The binder covers a mostly helical surface of a DUF1330 domain-containing protein from Burkholderiales, where leucine, isoleucine and alanine side chains lie among a few charged ones. The binder meets it with two helices. Every structure and binding effect described here is computed, not measured.

Target sequence: MSAYLIARVKIDYPDIYAKYTALTPAIVEAHGGKFLSRGRPPLTLEGPREDRRVVVVEFPDMECAKAFYESAEYQSAKAIRETASEAEFVIVPGTPS

Starting binder sequence: DEEEIEELERFIKIAKKIDKPLLDIAIALIKILPALGGKNGSGAARIIKRIIQMLFKIMDTIDKEIIKAMKKLEEAKKKQQ

The predicted pose of the binder on its target:
């Protein structure tokens, strides 16, 4: 049963943030993840306009998604992200098929 | 002051030039880790992980200094208006 990591990111320093985005594909792949949406502008249908970058990553299960987030490599990349941005991250389980 | 602006701009440019090869090395090392871990949980994998962490620490320091310089540059440009 897949799991989905959803990130909403307000980018303060784009050049520094770009280092984070260069690092994350290798780390995501190492944990079996796949980018489903990677920051193309969202369309807001209801509520406050979403101006932040929105990313969706699919993982094989909740344990893989959690291992990715807790990995030493991701936590180091996260430090760069936090220097350059403000973010909200959540992992949600997929529906059983 | 113009001298401060020029100094800050030079620092930011140099810091970004130093930062780029560190990033490239970190990415390359991260990409080879899965192959090393599969074989023996090895001394080589541990050393590579330590090198990656050192690169991240250096890059974090550089990025924080870039941000400090960018804020000072913004302030200096406001005074020049």

Substitutions are always in the binder. Each trial modifies the running best, initially the starting design, and is compared with it.

## Trial 1

Binder L23 packs against target K19 and L23, I30 against target A26 and I27, and I67 against target Y13, I16 and T83, while K64 grazes target T83. True or false: L23→Y, I30→A, K64→Q and I67→M together would cost the binder some predicted binding.

True, and the loss is large. No reliable pose emerges, so the substitutions are dropped. Enlarging one packed side chain while shrinking another may spoil the fit.

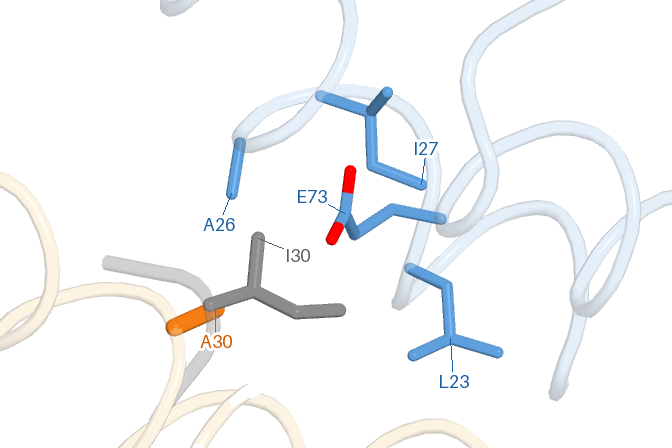
I30→A, overlaid on the earlier pose near target L23, A26, I27 and E73, with the old side chain gray, the new one orange and target residues blue. Throughout, dashed lines are the polar contacts of just the one model drawn; some don't hold up in repeat predictions, and the text doesn't count them.

## Trial 2

Binder D60 only brushes target A79 and T83. Does D60→V reduce predicted binding?

No, it holds, and the running best is unchanged. Valine packs against target A79 and I80, and binder M59 also reaches target I80. A nonpolar group suits these neighbors, yet the added contacts bring no clear gain.

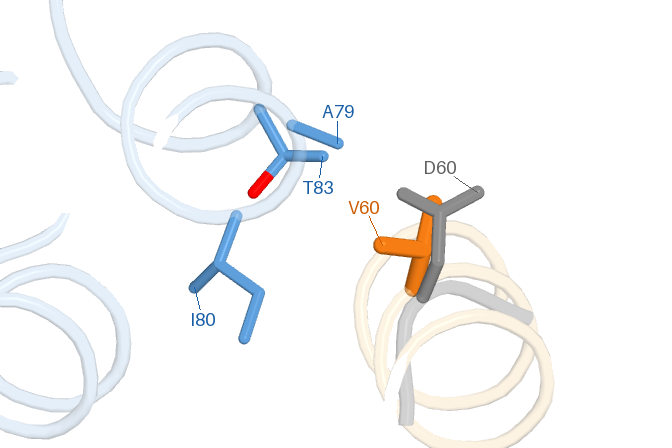
D60→V beside target A79, I80 and T83.

## Trial 3

Binder P21 makes no lasting contact, while F56 rests on target L23, S76, A77 and I80. Do P21→T and F56→M raise, lower or preserve predicted binding?

They preserve it and are not adopted. Methionine reaches the same four target residues, suggesting that this patch needs no aromatic ring. T21 stays off the interface.

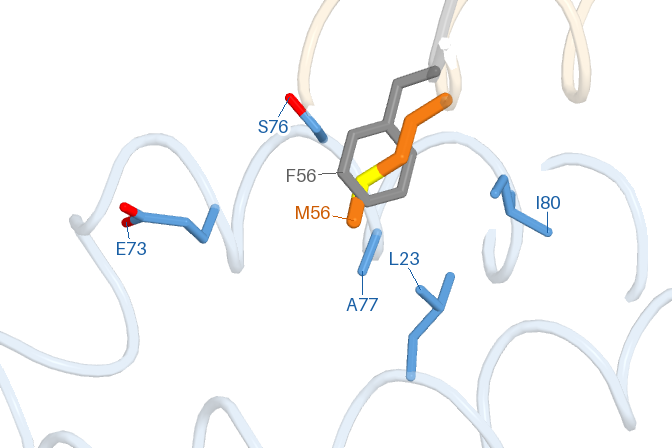
F56→M among target L23, S76, A77 and I80.

## Trial 4

Binder I27 touches target A22 and L23, and F56, D60 and I67 retain their starting contacts. True or false: I27→Q, F56→M, D60→V and I67→V would weaken modelled binding.

False; it improves, and all four enter the running best. Q27 hydrogen-bonds to the backbone of target A22. M56 packs on target L23 and S76, V60 on target A79 and I80, and V67 on target Y13. The hydrogen bond may help, but no substitution can be credited alone.

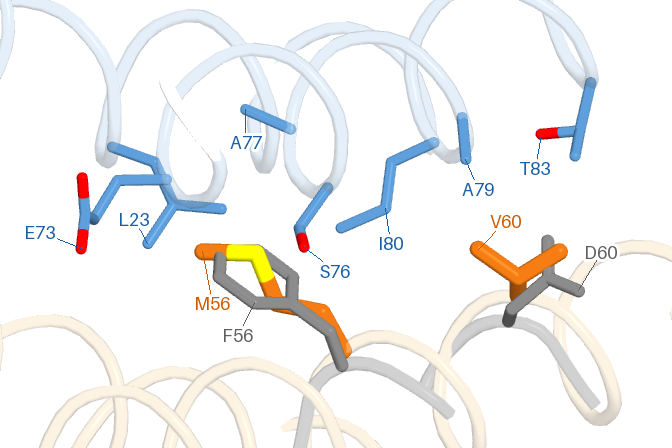
F56→M and D60→V near target L23, S76, A79 and I80.

## Trial 5

Binder K49 leans on target E73, and D63 touches target I16 and T83 while forming a salt bridge with target K19. Binder Q53 skims target A72 and S76, and K64 skims target T83. Do K49→F, Q53→A, D63→Q and K64→G reduce predicted binding?

Yes, sharply, and they are discarded. The model finds no dependable placement. Removing charges that complement the target could contribute, as could putting flexible glycine in a helix.

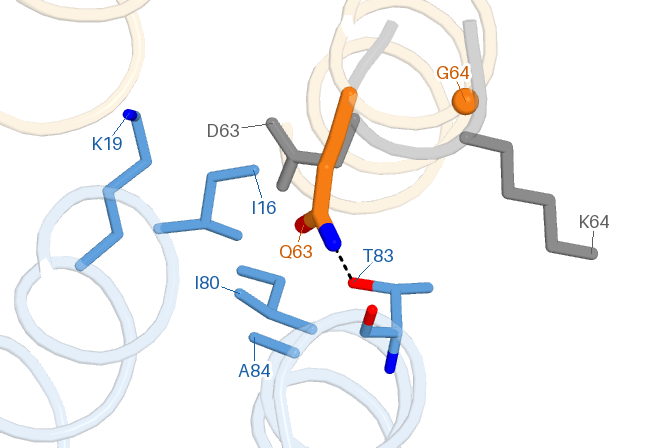
D63→Q and K64→G near target I16, K19 and T83.

## Trial 6

Binder L23 contacts target K19 and L23, and V60 contacts target A79 and I80. Do L23→D and V60→E raise, lower or preserve expected binding?

They lower it greatly, leaving no convincing pose, and are rejected. Both put negative charge against nonpolar surface. Position 60 has already tolerated aspartate, so position 23 is the likelier problem, though neither is isolated.

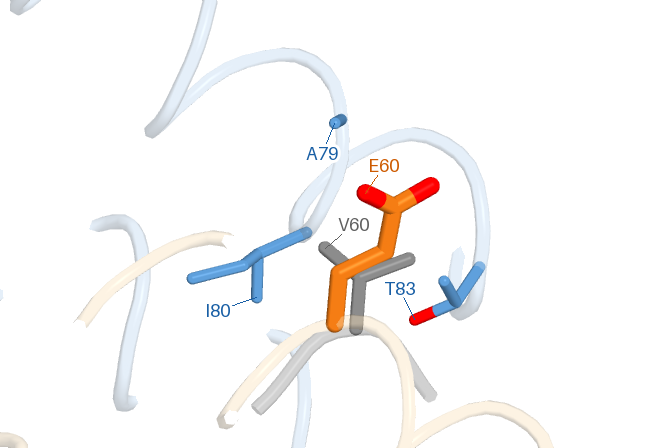
V60→E beside target A79, I80 and T83.

## Trial 7

Binder K16 forms a salt bridge with target D15, and I30 lies against target A26 and I27. True or false: K16→N and I30→L would cost some predicted binding.

False; the binder gains, and both join the running best. N16 hydrogen-bonds to target K19, while L30 reaches target L23, I27 and E73. Binder M56 also regains target I80. Leucine's shape may fit better, although asparagine could share the credit.

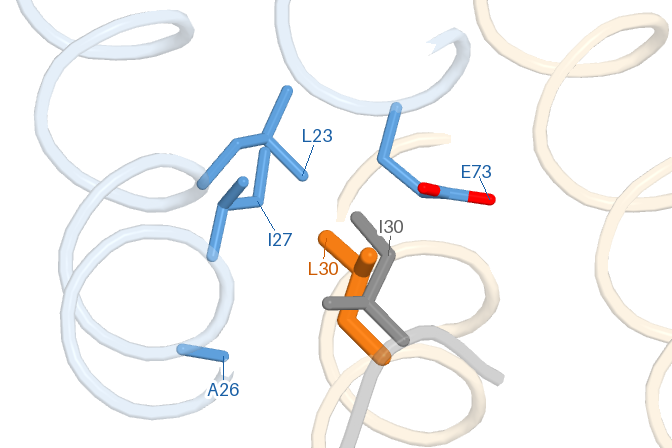
I30→L among target L23, A26, I27 and E73.

## Trial 8

Binder N16 hydrogen-bonds to target K19, and K31 makes glancing contact with target A26. Do N16→F and K31→I reduce computed binding?

No, it stays level, and neither is kept. F16 packs against target D15 and I16, perhaps making up for the lost hydrogen bond. I31 remains marginal to the interface.

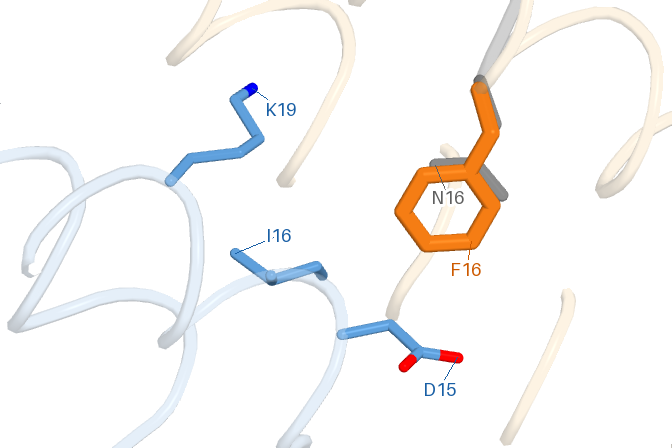
N16→F near target D15, I16 and K19.

## Trial 9

Binder M56 covers target L23, S76, A77 and I80, and L33 touches target E73. Binder K31 and K71 graze target A26 and Y13, respectively. Do K31→R, L33→Y, M56→K and K71→R raise, lower or preserve predicted binding?

They lower it substantially and are dropped. R31 gains a salt bridge with target E29, R71 hydrogen-bonds to target Y13, and Y33 still meets target E73. However, K56 touches only target S76 and A79. Losing nonpolar cover there plausibly outweighs the new polar contacts.

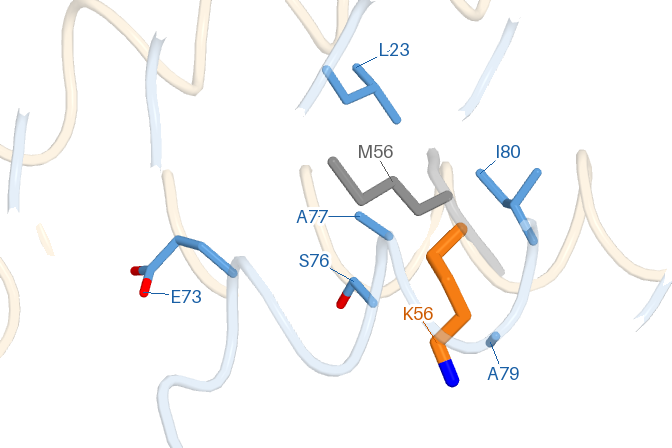
M56→K near target L23, S76, A79 and I80.

## Trial 10

Binder M70 packs against Y13, in a target loop. True or false: M70→H would weaken predicted binding.

False; it strengthens, and H70 enters the running best. Histidine keeps the contact with target Y13 and hydrogen-bonds to target D15, as binder N16 now does too. This lone substitution earns the credit, probably because its ring can both pack and donate a hydrogen bond.

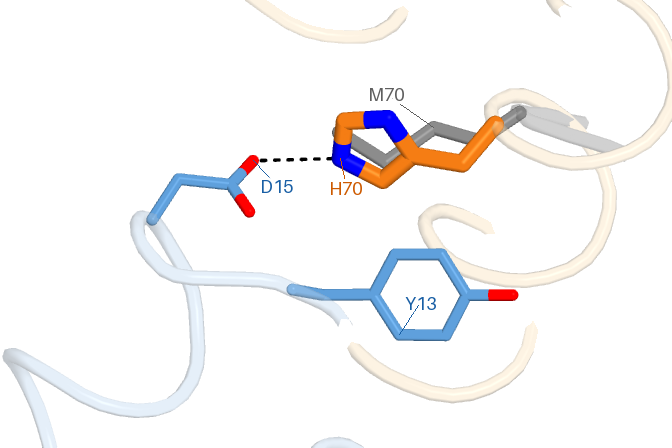
M70→H beside target Y13 and D15.

## Trial 11

Binder L30 meets target L23, I27 and E73, while M59 meets target K19 and I80. Do L30→W and M59→E reduce modelled binding?

Yes, and the running best stands. E59 forms a salt bridge with target K19 and still touches target I80, but W30 retains only target E73. Binder L23 and Q27 also lose packing on target A22, suggesting that tryptophan is too bulky to settle in.

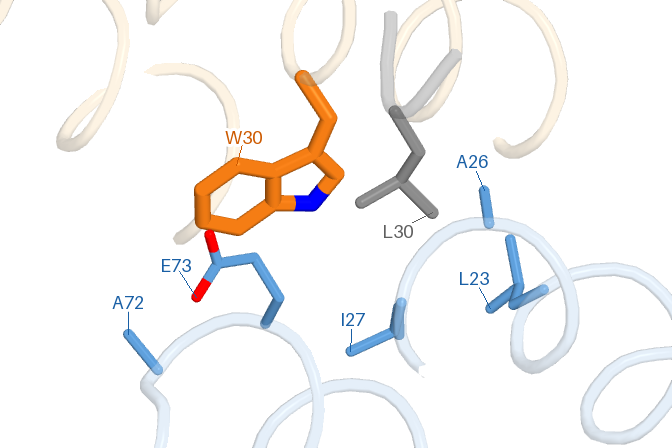
L30→W near target L23, I27 and E73.

## Trial 12

Binder H70 engages target Y13 and D15. Binder Q53 brushes target A72, E73 and S76, K64 brushes target T83, and K71 brushes target Y13. Do Q53→H, K64→Q, H70→V and K71→W raise, lower or preserve predicted binding?

They lower it and are set aside. H53 hydrogen-bonds to target S76, Q64 stays peripheral, and W71 finds no stable partner. V70 keeps only target Y13, and both hydrogen bonds to target D15 vanish, a likely contributor to the decline.

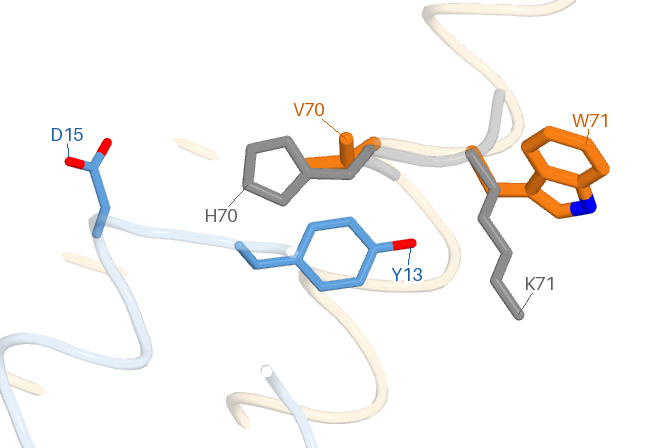
H70→V and K71→W near target Y13 and D15.

## Trial 13

Binder G43 has no persistent contact with the target. True or false: G43→P would cost some expected binding.

False; it is retained, and the running best stays. Proline makes no lasting contact either, and its rigid backbone is apparently tolerated here.

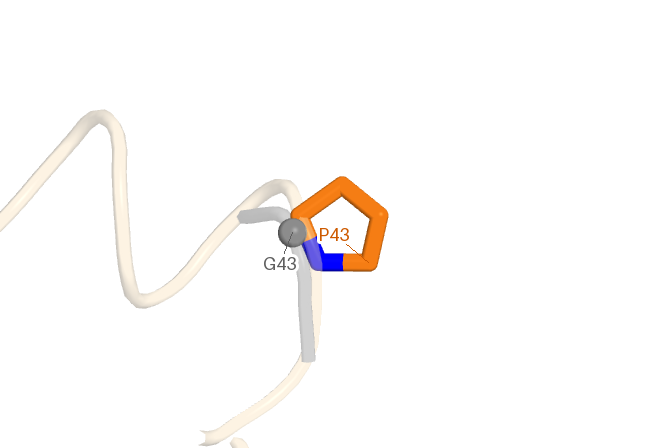
G43→P, with no target residue close enough to draw.

## Trial 14

Binder L23 packs on target K19, A22 and L23, L30 on target L23, I27 and E73, and M59 on target K19 and I80. Binder K31 skims target A26. Do L23→Y, L30→I, K31→I and M59→K reduce predicted binding?

Yes, severely; no trustworthy pose appears, and none is kept. Tyrosine may crowd position 23, as in trial 1, and K59 may repel target K19. The trial cannot separate these effects.

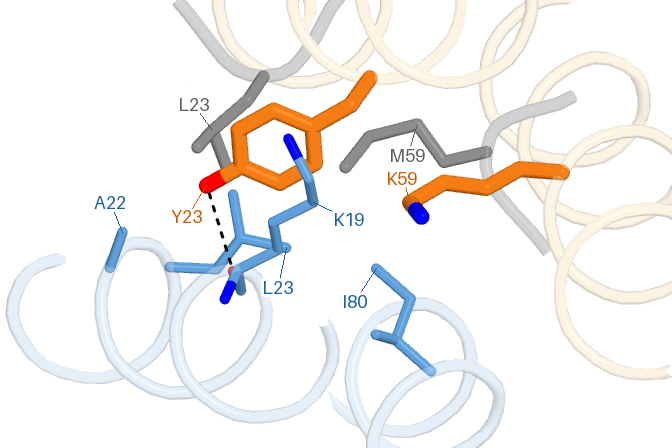
L23→Y and M59→K near target K19, A22, L23 and I80.

## Trial 15

Binder D19 forms a salt bridge with target K19, K49 touches target E73, and L23 and L30 pack as just described. Do D19→N, L23→V, L30→F and K49→R raise, lower or preserve computed binding?

They lower it and are rejected. N19 loses its salt bridge, while R49 gains one with target E73. V23 no longer reaches target A22 or L23, and F30 trades target L23 for A26. Poorer packing around that target leucine may be responsible.

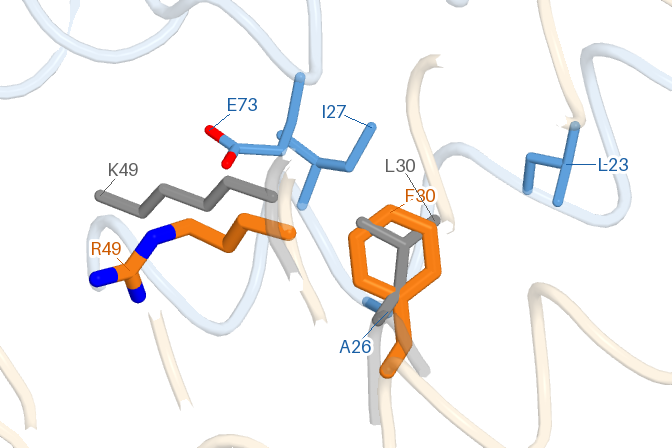
L30→F and K49→R near target L23, A26, I27 and E73.

## Trial 16

Binder E6 lies off the interface. True or false: E6→K would weaken predicted binding.

False; it is essentially unchanged, and E6 stays. Lysine also finds no target partner, which probably explains why reversing the charge matters little.

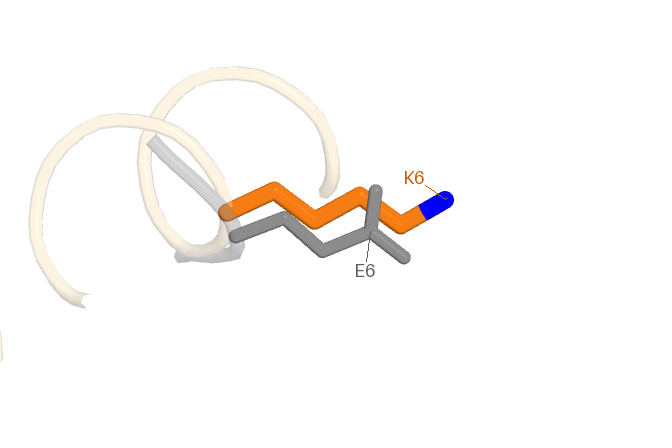
E6→K, with no target residue near enough to show.

## Trial 17

Binder D19 and D63 both form salt bridges with target K19, and D63 also touches target I16. Binder K49 contacts target E73, and V60 contacts target A79 and I80. Do D19→N, K49→R, V60→T and D63→A reduce modelled binding?

No, it holds, though none is adopted. Both bridges to target K19 disappear, while R49 forms one with target E73. T60 keeps target A79, and A63 packs on target I16 and T83. The lost bridges therefore seem replaceable. Since D19→N and K49→R are tolerated here, suspicion in trial 15 shifts toward positions 23 and 30.

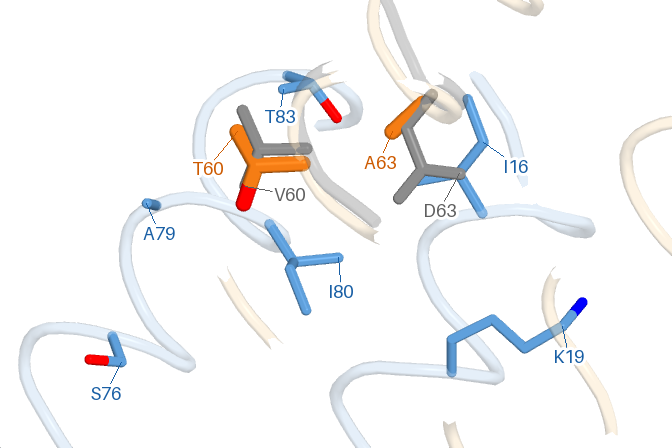
V60→T and D63→A near target I16, K19, A79 and T83.

## Trial 18

Binder D19 pairs with target K19, while H70 packs on target Y13 and hydrogen-bonds to target D15. Do D19→E and H70→K raise, lower or preserve predicted binding?

They preserve it without displacing the running best. E19 maintains the salt bridge, and K70 touches target Y13 while forming a bridge with target D15. Lysine seems able to fill both of histidine's roles.

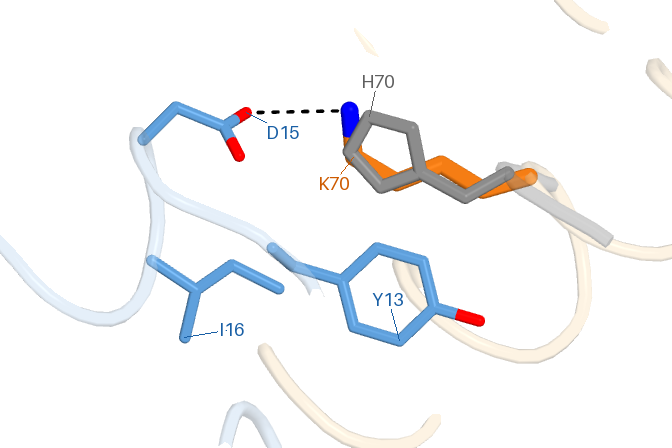
H70→K near target Y13, D15 and I16.

## What the predictions favor

The best design overall comes from trial 10 and carries K16→N, I27→Q, I30→L, F56→M, D60→V, I67→V and M70→H. Its interface is confidently modelled, and its predicted binding is far better than the starting design's.

Final binder sequence: DEEEIEELERFIKIANKIDKPLLDIAQALLKILPALGGKNGSGAARIIKRIIQMLMKIMVTIDKEIVKAHKKLEEAKKKQQ

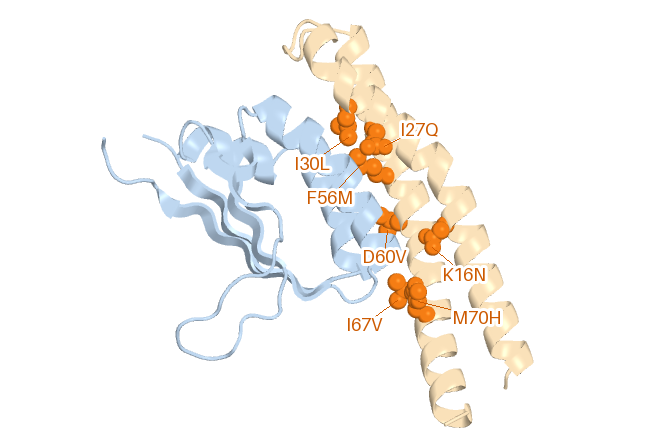
The final complex, with the target pale blue, the binder pale orange and substituted side chains as orange spheres.

The predictions favor nonpolar packing around target L23 and I80, supplied by leucines at binder positions 23 and 30, methionine or phenylalanine at 56, and methionine at 59, with valine at 60 alongside. Around this core, they favor a side chain at binder position 70 that both packs on target Y13 and bonds to target D15, such as histidine or lysine. Binder Q27, which hydrogen-bonds to the backbone of target A22, and V67, against target Y13 and T83, belong to an improving combination but are not tested alone.

Binder positions 6, 16, 19, 43, 60 and 63 allow some variation. The changes to avoid are charges at 23, 56 or 59, and much larger or smaller side chains at 23 or 30, although this evidence comes from combined substitutions. Extra salt bridges do not appear to make up for lost packing in the core.